The target is a CHASE3 domain-containing protein from Legionella pneumophila.

Target sequence: MEALKYLVRDNKNQLSHLNTLSNLLQQRIDYFKQIITTYQKQEKEVAENMMASDTGLYLATQVRILTITIQNGEFILLN

Starting binder sequence: MSRYEQLELLFTRAFREYKRENGDGPSADEIAAHLNAVIAEAERRFPEIPLKDIYKIGQRAGFSVLYAN

Folding the sequences together gives this model.
Amino acid sequence: MEALKYLVRDNKNQLSHLNTLSNLLQQRIDYFKQIITTYQKQEKEVAENMMASDTGLYLATQVRILTITIQNGEFILLN
Amino acid sequence: MSRYEQLELLFTRAFREYKRENGDGPSADEIAAHLNAVIAEAERRFPEIPLKDIYKIGQRAGFSVLYAN
Repeated sequence: MEALKYLVRDNKNQLSHLNTLSNLLQQRIDYFKQIITTYQKQEKEVAENMMASDTGLYLATQVRILTITIQNGEFILLN
Repeated sequence: MSRYEQLELLFTRAFREYKRENGDGPSADEIAAHLNAVIAEAERRFPEIPLKDIYKIGQRAGFSVLYAN
């Protein structure tokens, strides 16, 4: 019973991590979409300045960290 | 060819093929999803290249294919 409760608790934490990851992925898509829309308006210099900002790197870094966290949680559950 | 040149070629080829198959039809959402997929592939194929450089090179190469002057 204790082992099952522990596994269920870890699954709830994984569900919370998955919800956070979904939000970060959507934020990253929205960021790319803003750059793409700017290019389509032929505002190349504005789009290039957006790409030079740290926003994309920040989102990418958070996605990577959370993906590793989720993978480590799955590894623990499977072992 | 250096690993950075191979990375740039990955994005250039992926976006040339994308443009050939889809023309000007895709929405910004569809293009963004394609960019995400190519970035994920680049992270897998080039684990030694910092994420900063994958994003910088990939966006620049991909968008140059789509929106070159």

All structures and outcomes here are model predictions, and none has been tested experimentally.

## N36E and Y67M

The predicted verdict on the N36E, Y67M variant is an impaired binder. In the starting design, Asn36 hydrogen-bonds to target Arg28 and packs on target Phe32, while Tyr67 rests against target Tyr39 and Gln40. The variant cannot be placed reliably on the target, and neither edit can be singled out.

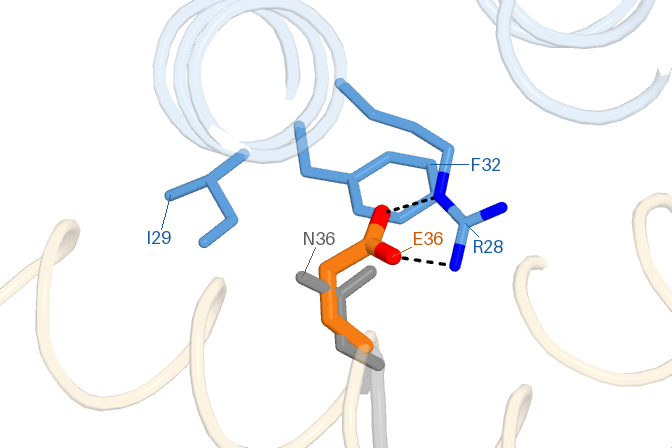
N36E near target Arg28, Ile29 and Phe32, with the old side chain gray, the new one orange and target residues blue. Dashes in these pictures mark polar contacts in a single prediction; the discussion ignores those that don't recur across predictions.

## A33R and L51D

With A33R and L51D, predicted binding gets better. Binder position 33, previously without a steady contact, now reaches target Ile29. Leu51 lay against target Ala60 and Arg64; Asp51 keeps the former contact and forms a salt bridge with the arginine. Binder Glu43 also gains a salt bridge to target Arg28. Either edit could be responsible, and both are carried forward.

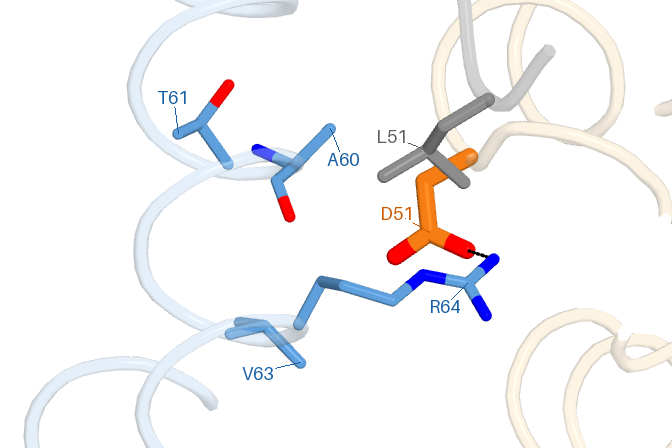
L51D beside target Ala60 and Arg64.

## F63L

The F63L variant looks, in the model, level with the best design so far. Binder Phe63 fills a hydrophobic patch of target Ile35, Ile36, Tyr39 and Met51. The smaller leucine reaches only the tyrosine and methionine, which apparently suffices. Phe63 stays.

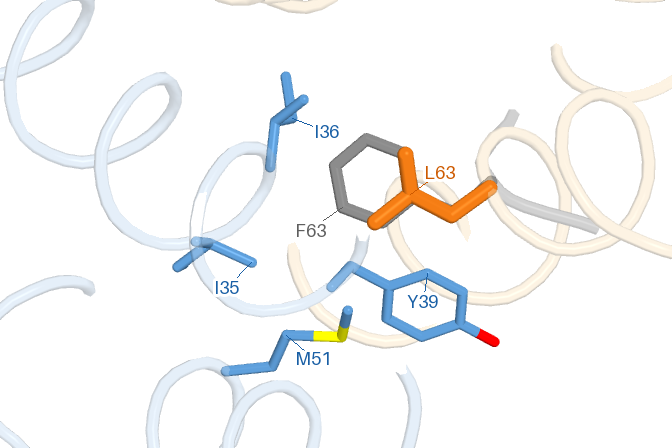
F63L among target Ile35, Ile36, Tyr39 and Met51.

## Y55E

If Y55E is built in, the target is expected to find an essentially unchanged partner. Binder Tyr55 hydrogen-bonds to target Arg28 and packs against it, Phe32, Gly56 and Ala60. Glutamate offers a salt bridge to Arg28 instead, which may offset the lost packing. The edit is not kept.

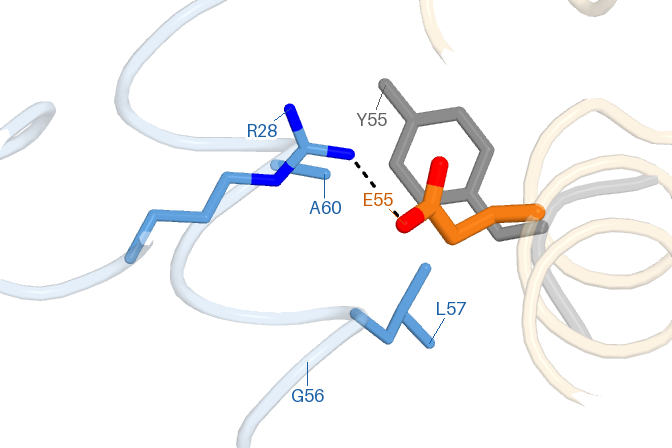
Y55E near target Arg28, Gly56 and Ala60, with the old binder laid onto the new pose.

## F63L and Y67M

Introducing F63L with Y67M is predicted to lower binding. Leu63 loses target Ile35, Met67 keeps target Tyr39 but loses Gln40, and binder Asn36 and Ile39 come away from target Phe32. Since F63L alone is neutral, the cost probably comes from Y67M or from removing both rings together.

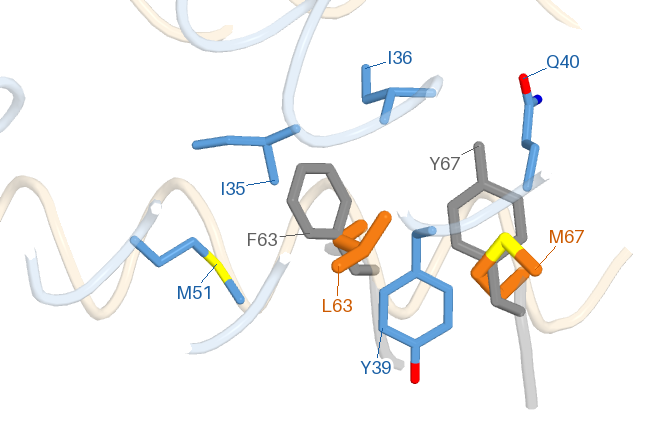
F63L and Y67M beside target Ile35, Ile36, Tyr39, Gln40 and Met51.

## L35A

For L35A, the computed verdict is a weaker binder. Leu35, in the binder's second helix, packs on target Phe32, which alanine only grazes. Binder Gln59, Phe63 and Tyr67 also lose contacts, suggesting that the leucine helps seat the third helix.

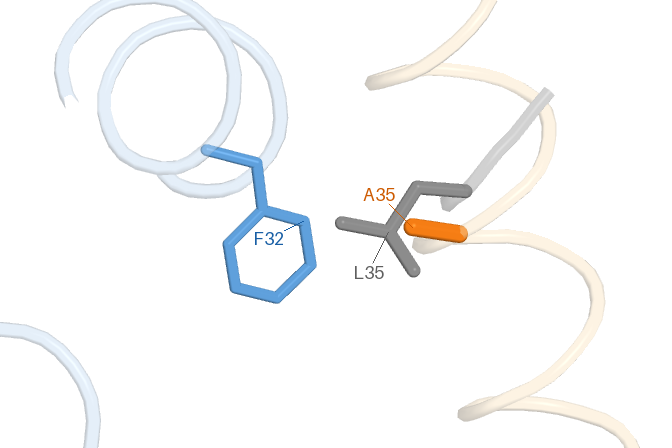
L35A beside target Phe32.

## L35I

When it comes to L35I, predicted binding gets worse. Isoleucine retains target Phe32 and adds Ile36, but binder Tyr55 loses its hydrogen bond to target Arg28, and binder Tyr67 leaves target Gln40. Branching near the backbone may disturb the fit, so hydrophobicity alone seems insufficient here.

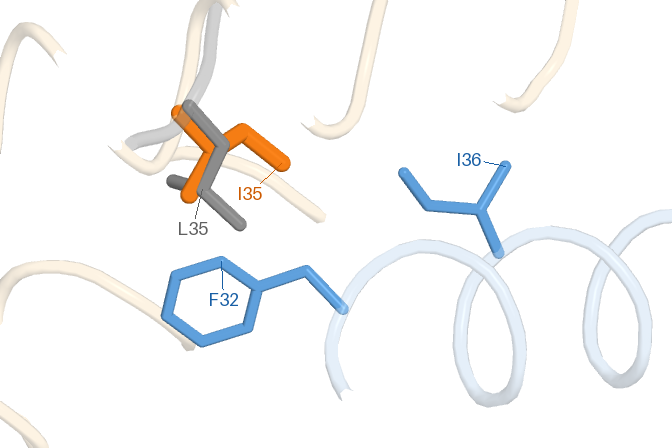
L35I beside target Phe32 and Ile36.

## I39T

The I39T variant looks like an improvement in predicted binding. Binder Ile39 packed on target Phe32, whereas threonine lies against target Arg28. A smaller, polar side chain may be a better neighbor for the arginine, although it makes no hydrogen bond to it. The edit joins the best design so far.

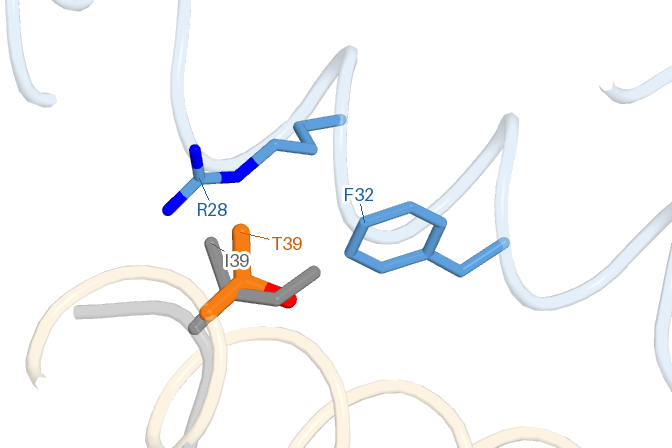
I39T near target Arg28 and Phe32.

## L35F and K52L

With L35F and K52L built in, the target is expected to find a far looser partner. Binder Leu35 and Lys52 had rested on target Phe32 and Leu57, respectively, and the variant has no dependable bound pose. Crowding at position 35 is plausible, but the edits cannot be separated.

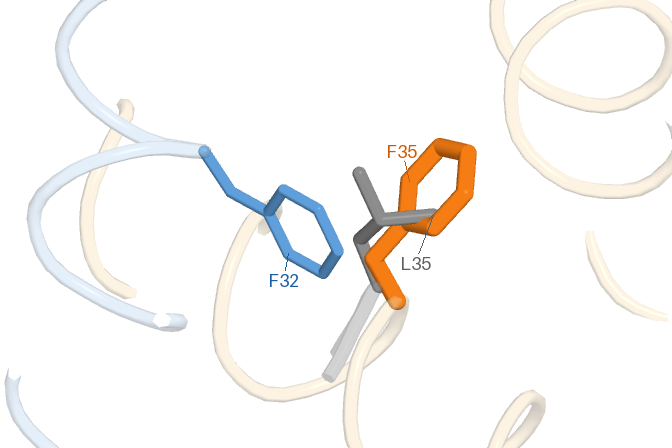
L35F beside target Phe32.

## A32T

Introducing A32T is predicted to lower binding sharply. Binder Ala32 sits against target Ile29, Phe32 and Lys33. Threonine retains only the phenylalanine, and binder Tyr55 loses target Gly56. The helices probably approach too closely here to admit a branched side chain.

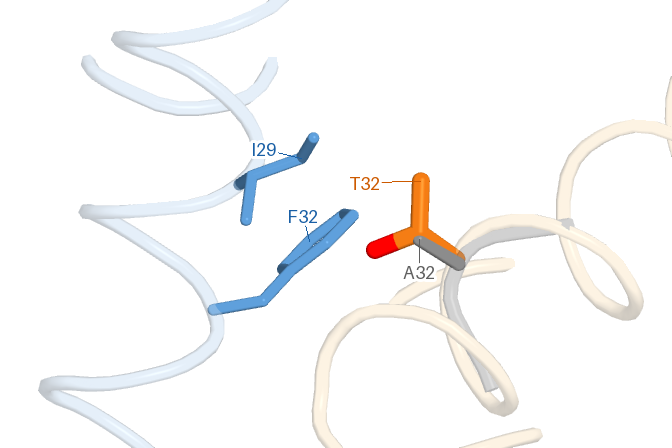
A32T near target Ile29 and Phe32, with the old binder laid onto the new pose.

## E43Y

The modelled verdict on E43Y is an impaired binder. Binder Glu43 forms a salt bridge with target Arg28 and lies against target Arg64. Tyrosine preserves the Arg64 contact but gives up the salt bridge, the likely source of the loss.

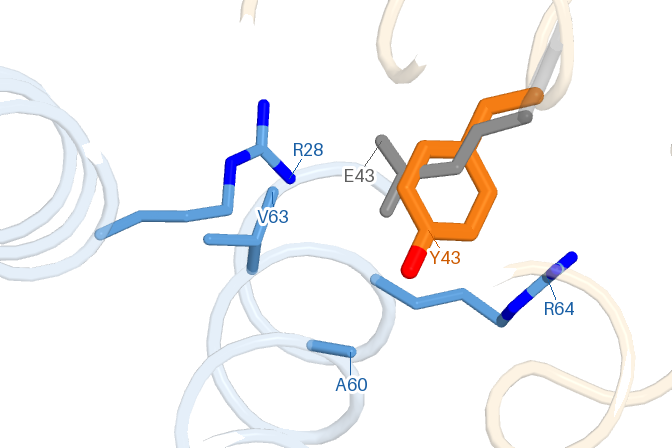
E43Y near target Arg28 and Arg64.

## Y55W

With Y55W, predicted binding gets worse. Tryptophan extends the packing to target Tyr31 and Phe32 but loses the hydrogen bonds binder Tyr55 makes to target Arg28 and the Ala60 backbone. The larger ring may fit poorly, or leave those polar groups covered without a partner.

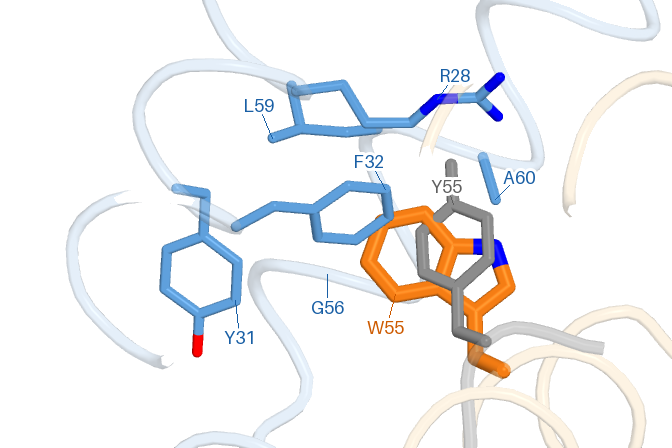
Y55W among target Arg28, Tyr31, Phe32, Gly56 and Ala60.

## Y55Q

The Y55Q variant looks about even in predicted binding. Glutamine gives up the tyrosine's hydrogen bonds and packing, touching only target Leu57. The contacts do not explain this tolerance, but it shows that those hydrogen bonds are dispensable in the model. Tyr55 stays.

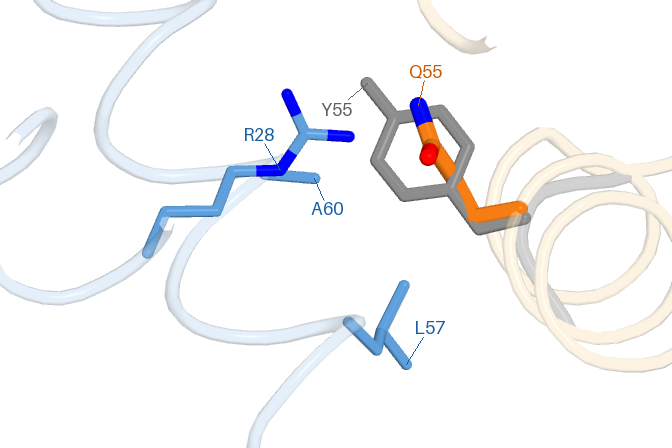
Y55Q near target Arg28, Leu57 and Ala60, with the old binder laid onto the new pose.

## E43Q

If E43Q is built in, the target is expected to find a looser partner. Glutamine reduces the salt bridge with target Arg28 to a hydrogen bond and loses target Arg64. Because its shape resembles glutamate's, this result and E43Y both suggest that negative charge matters here.

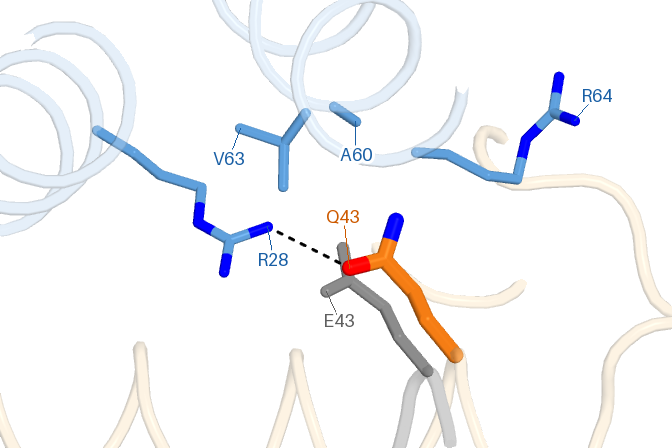
E43Q near target Arg28 and Arg64.

## A28Q

Introducing A28Q is predicted to lower binding. Binder Ala28 touches target Lys33, whereas glutamine packs on target Ile36 and Thr37 and hydrogen-bonds to Thr37 and Gln40. Binder Asp29 also gains a salt bridge to target Lys33. These gains leave the decline unexplained, though a small residue may allow closer seating.

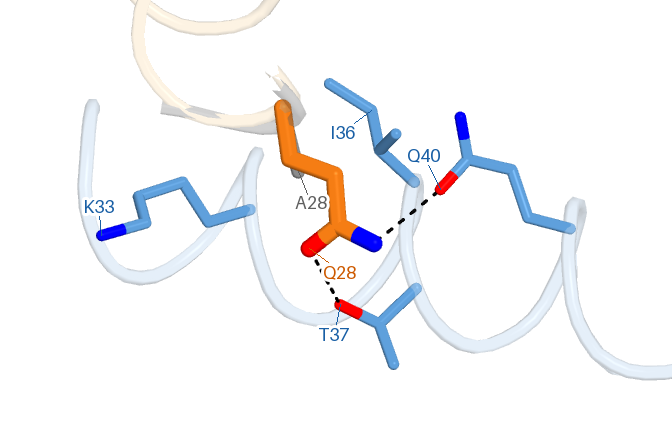
A28Q near target Lys33, Ile36, Thr37 and Gln40.

## I31E

For I31E, the predicted verdict is a weaker binder. Both side chains contact target Ile36, but glutamate brings a charge to that hydrophobic surface. Partly burying a carboxylate without a partner probably accounts for the cost.

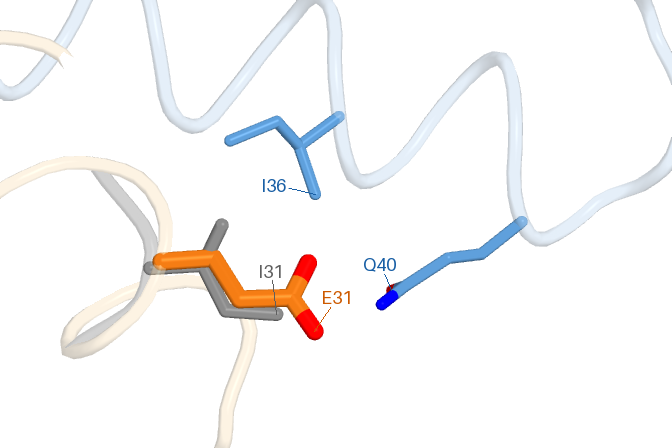
I31E near target Ile36 and Gln40.

## E43Y and F63W

When it comes to E43Y with F63W, predicted binding gets much worse. The edits replace the binder's acid beside target Arg28 and enlarge its ring in the patch around target Met51, and no reliable pose emerges. E43Y alone is less damaging, so tryptophan likely adds to the loss, perhaps through crowding.

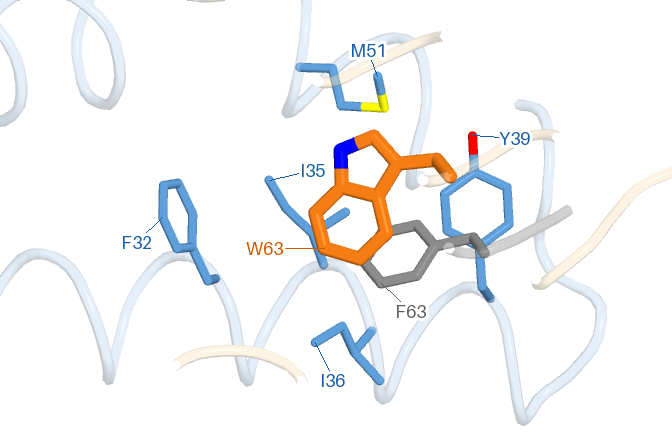
F63W among target Phe32, Ile35, Ile36, Tyr39 and Met51.

## I31L and F46N

The I31L, F46N variant looks like no real change in predicted binding. Leu31 contacts target Phe32 in place of Ile36, remaining on hydrophobic surface. The binder's loop residue Phe46 only brushed target Arg64, so little seems lost when asparagine makes no steady contact. Neither edit is kept.

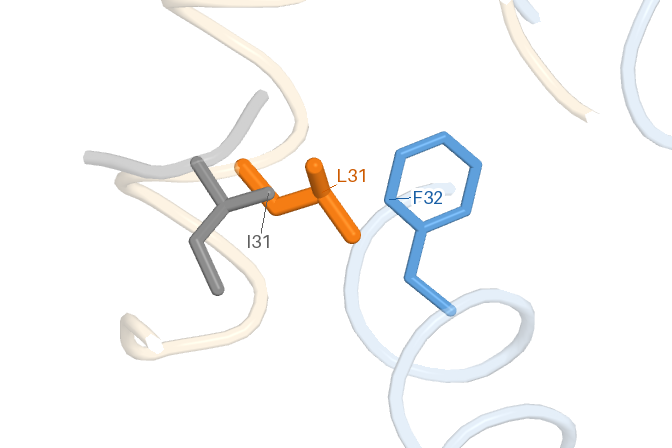
I31L beside target Phe32, with the old binder laid onto the new pose.

## A40R

With A40R built in, the target is expected to find a tighter partner. Binder Ala40 hardly reached target Arg28, and the new arginine sits near target Arg64, a normally unfavorable pairing of like charges. Binder Asp51 loses its salt bridge to Arg64, while binder Arg60 gains one to target Glu48. The local contacts do not explain the improvement, which may reflect a shifted pose. The edit is kept.

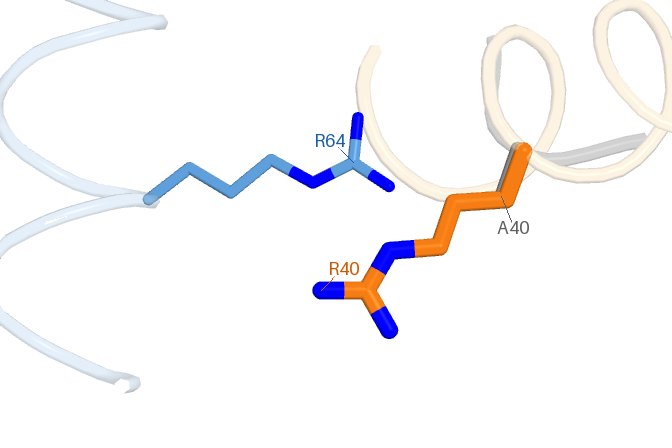
A40R near target Arg64, with the old binder laid onto the new pose.

## Final design

The best design overall carries A33R, I39T, A40R and L51D. It has a confidently modelled interface and is predicted to bind far better than the starting design.

Final binder sequence: MSRYEQLELLFTRAFREYKRENGDGPSADEIARHLNAVTREAERRFPEIPDKDIYKIGQRAGFSVLYAN

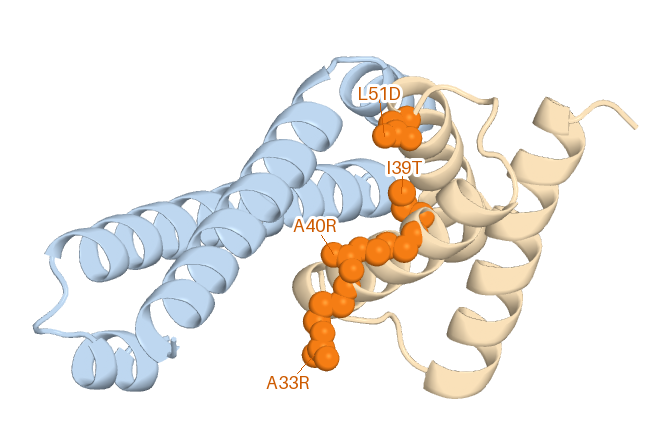
The final complex, with the target pale blue, the binder pale orange and side chains that differ from the start as orange spheres.

## What the predictions favor

The predictions favor a close hydrophobic fit around target Phe32 and Ile36: alanine at binder positions 28 and 32, a nonpolar side chain at 31 and leucine at 35. Binder Phe63 and Tyr67 extend this surface over target Ile35, Tyr39 and Met51, with leucine tolerated at 63 while Tyr67 remains.

Near target Arg28 and Arg64, they favor glutamate at binder position 43 and threonine over isoleucine at 39, with Asn36 supplying a hydrogen bond. Position 55 accepts tyrosine, glutamate or glutamine. Arg40 is favored for unclear reasons, and Arg33 and Asp51 are supported only as a pair. In the final model, binder Lys56 and Arg60 add salt bridges to target Asp54 and Glu48.

The changes to avoid are extra bulk at binder positions 28, 32 and 55, and probably 63, a smaller or differently branched residue at 35, an acid at 31, and loss of the charge at 43.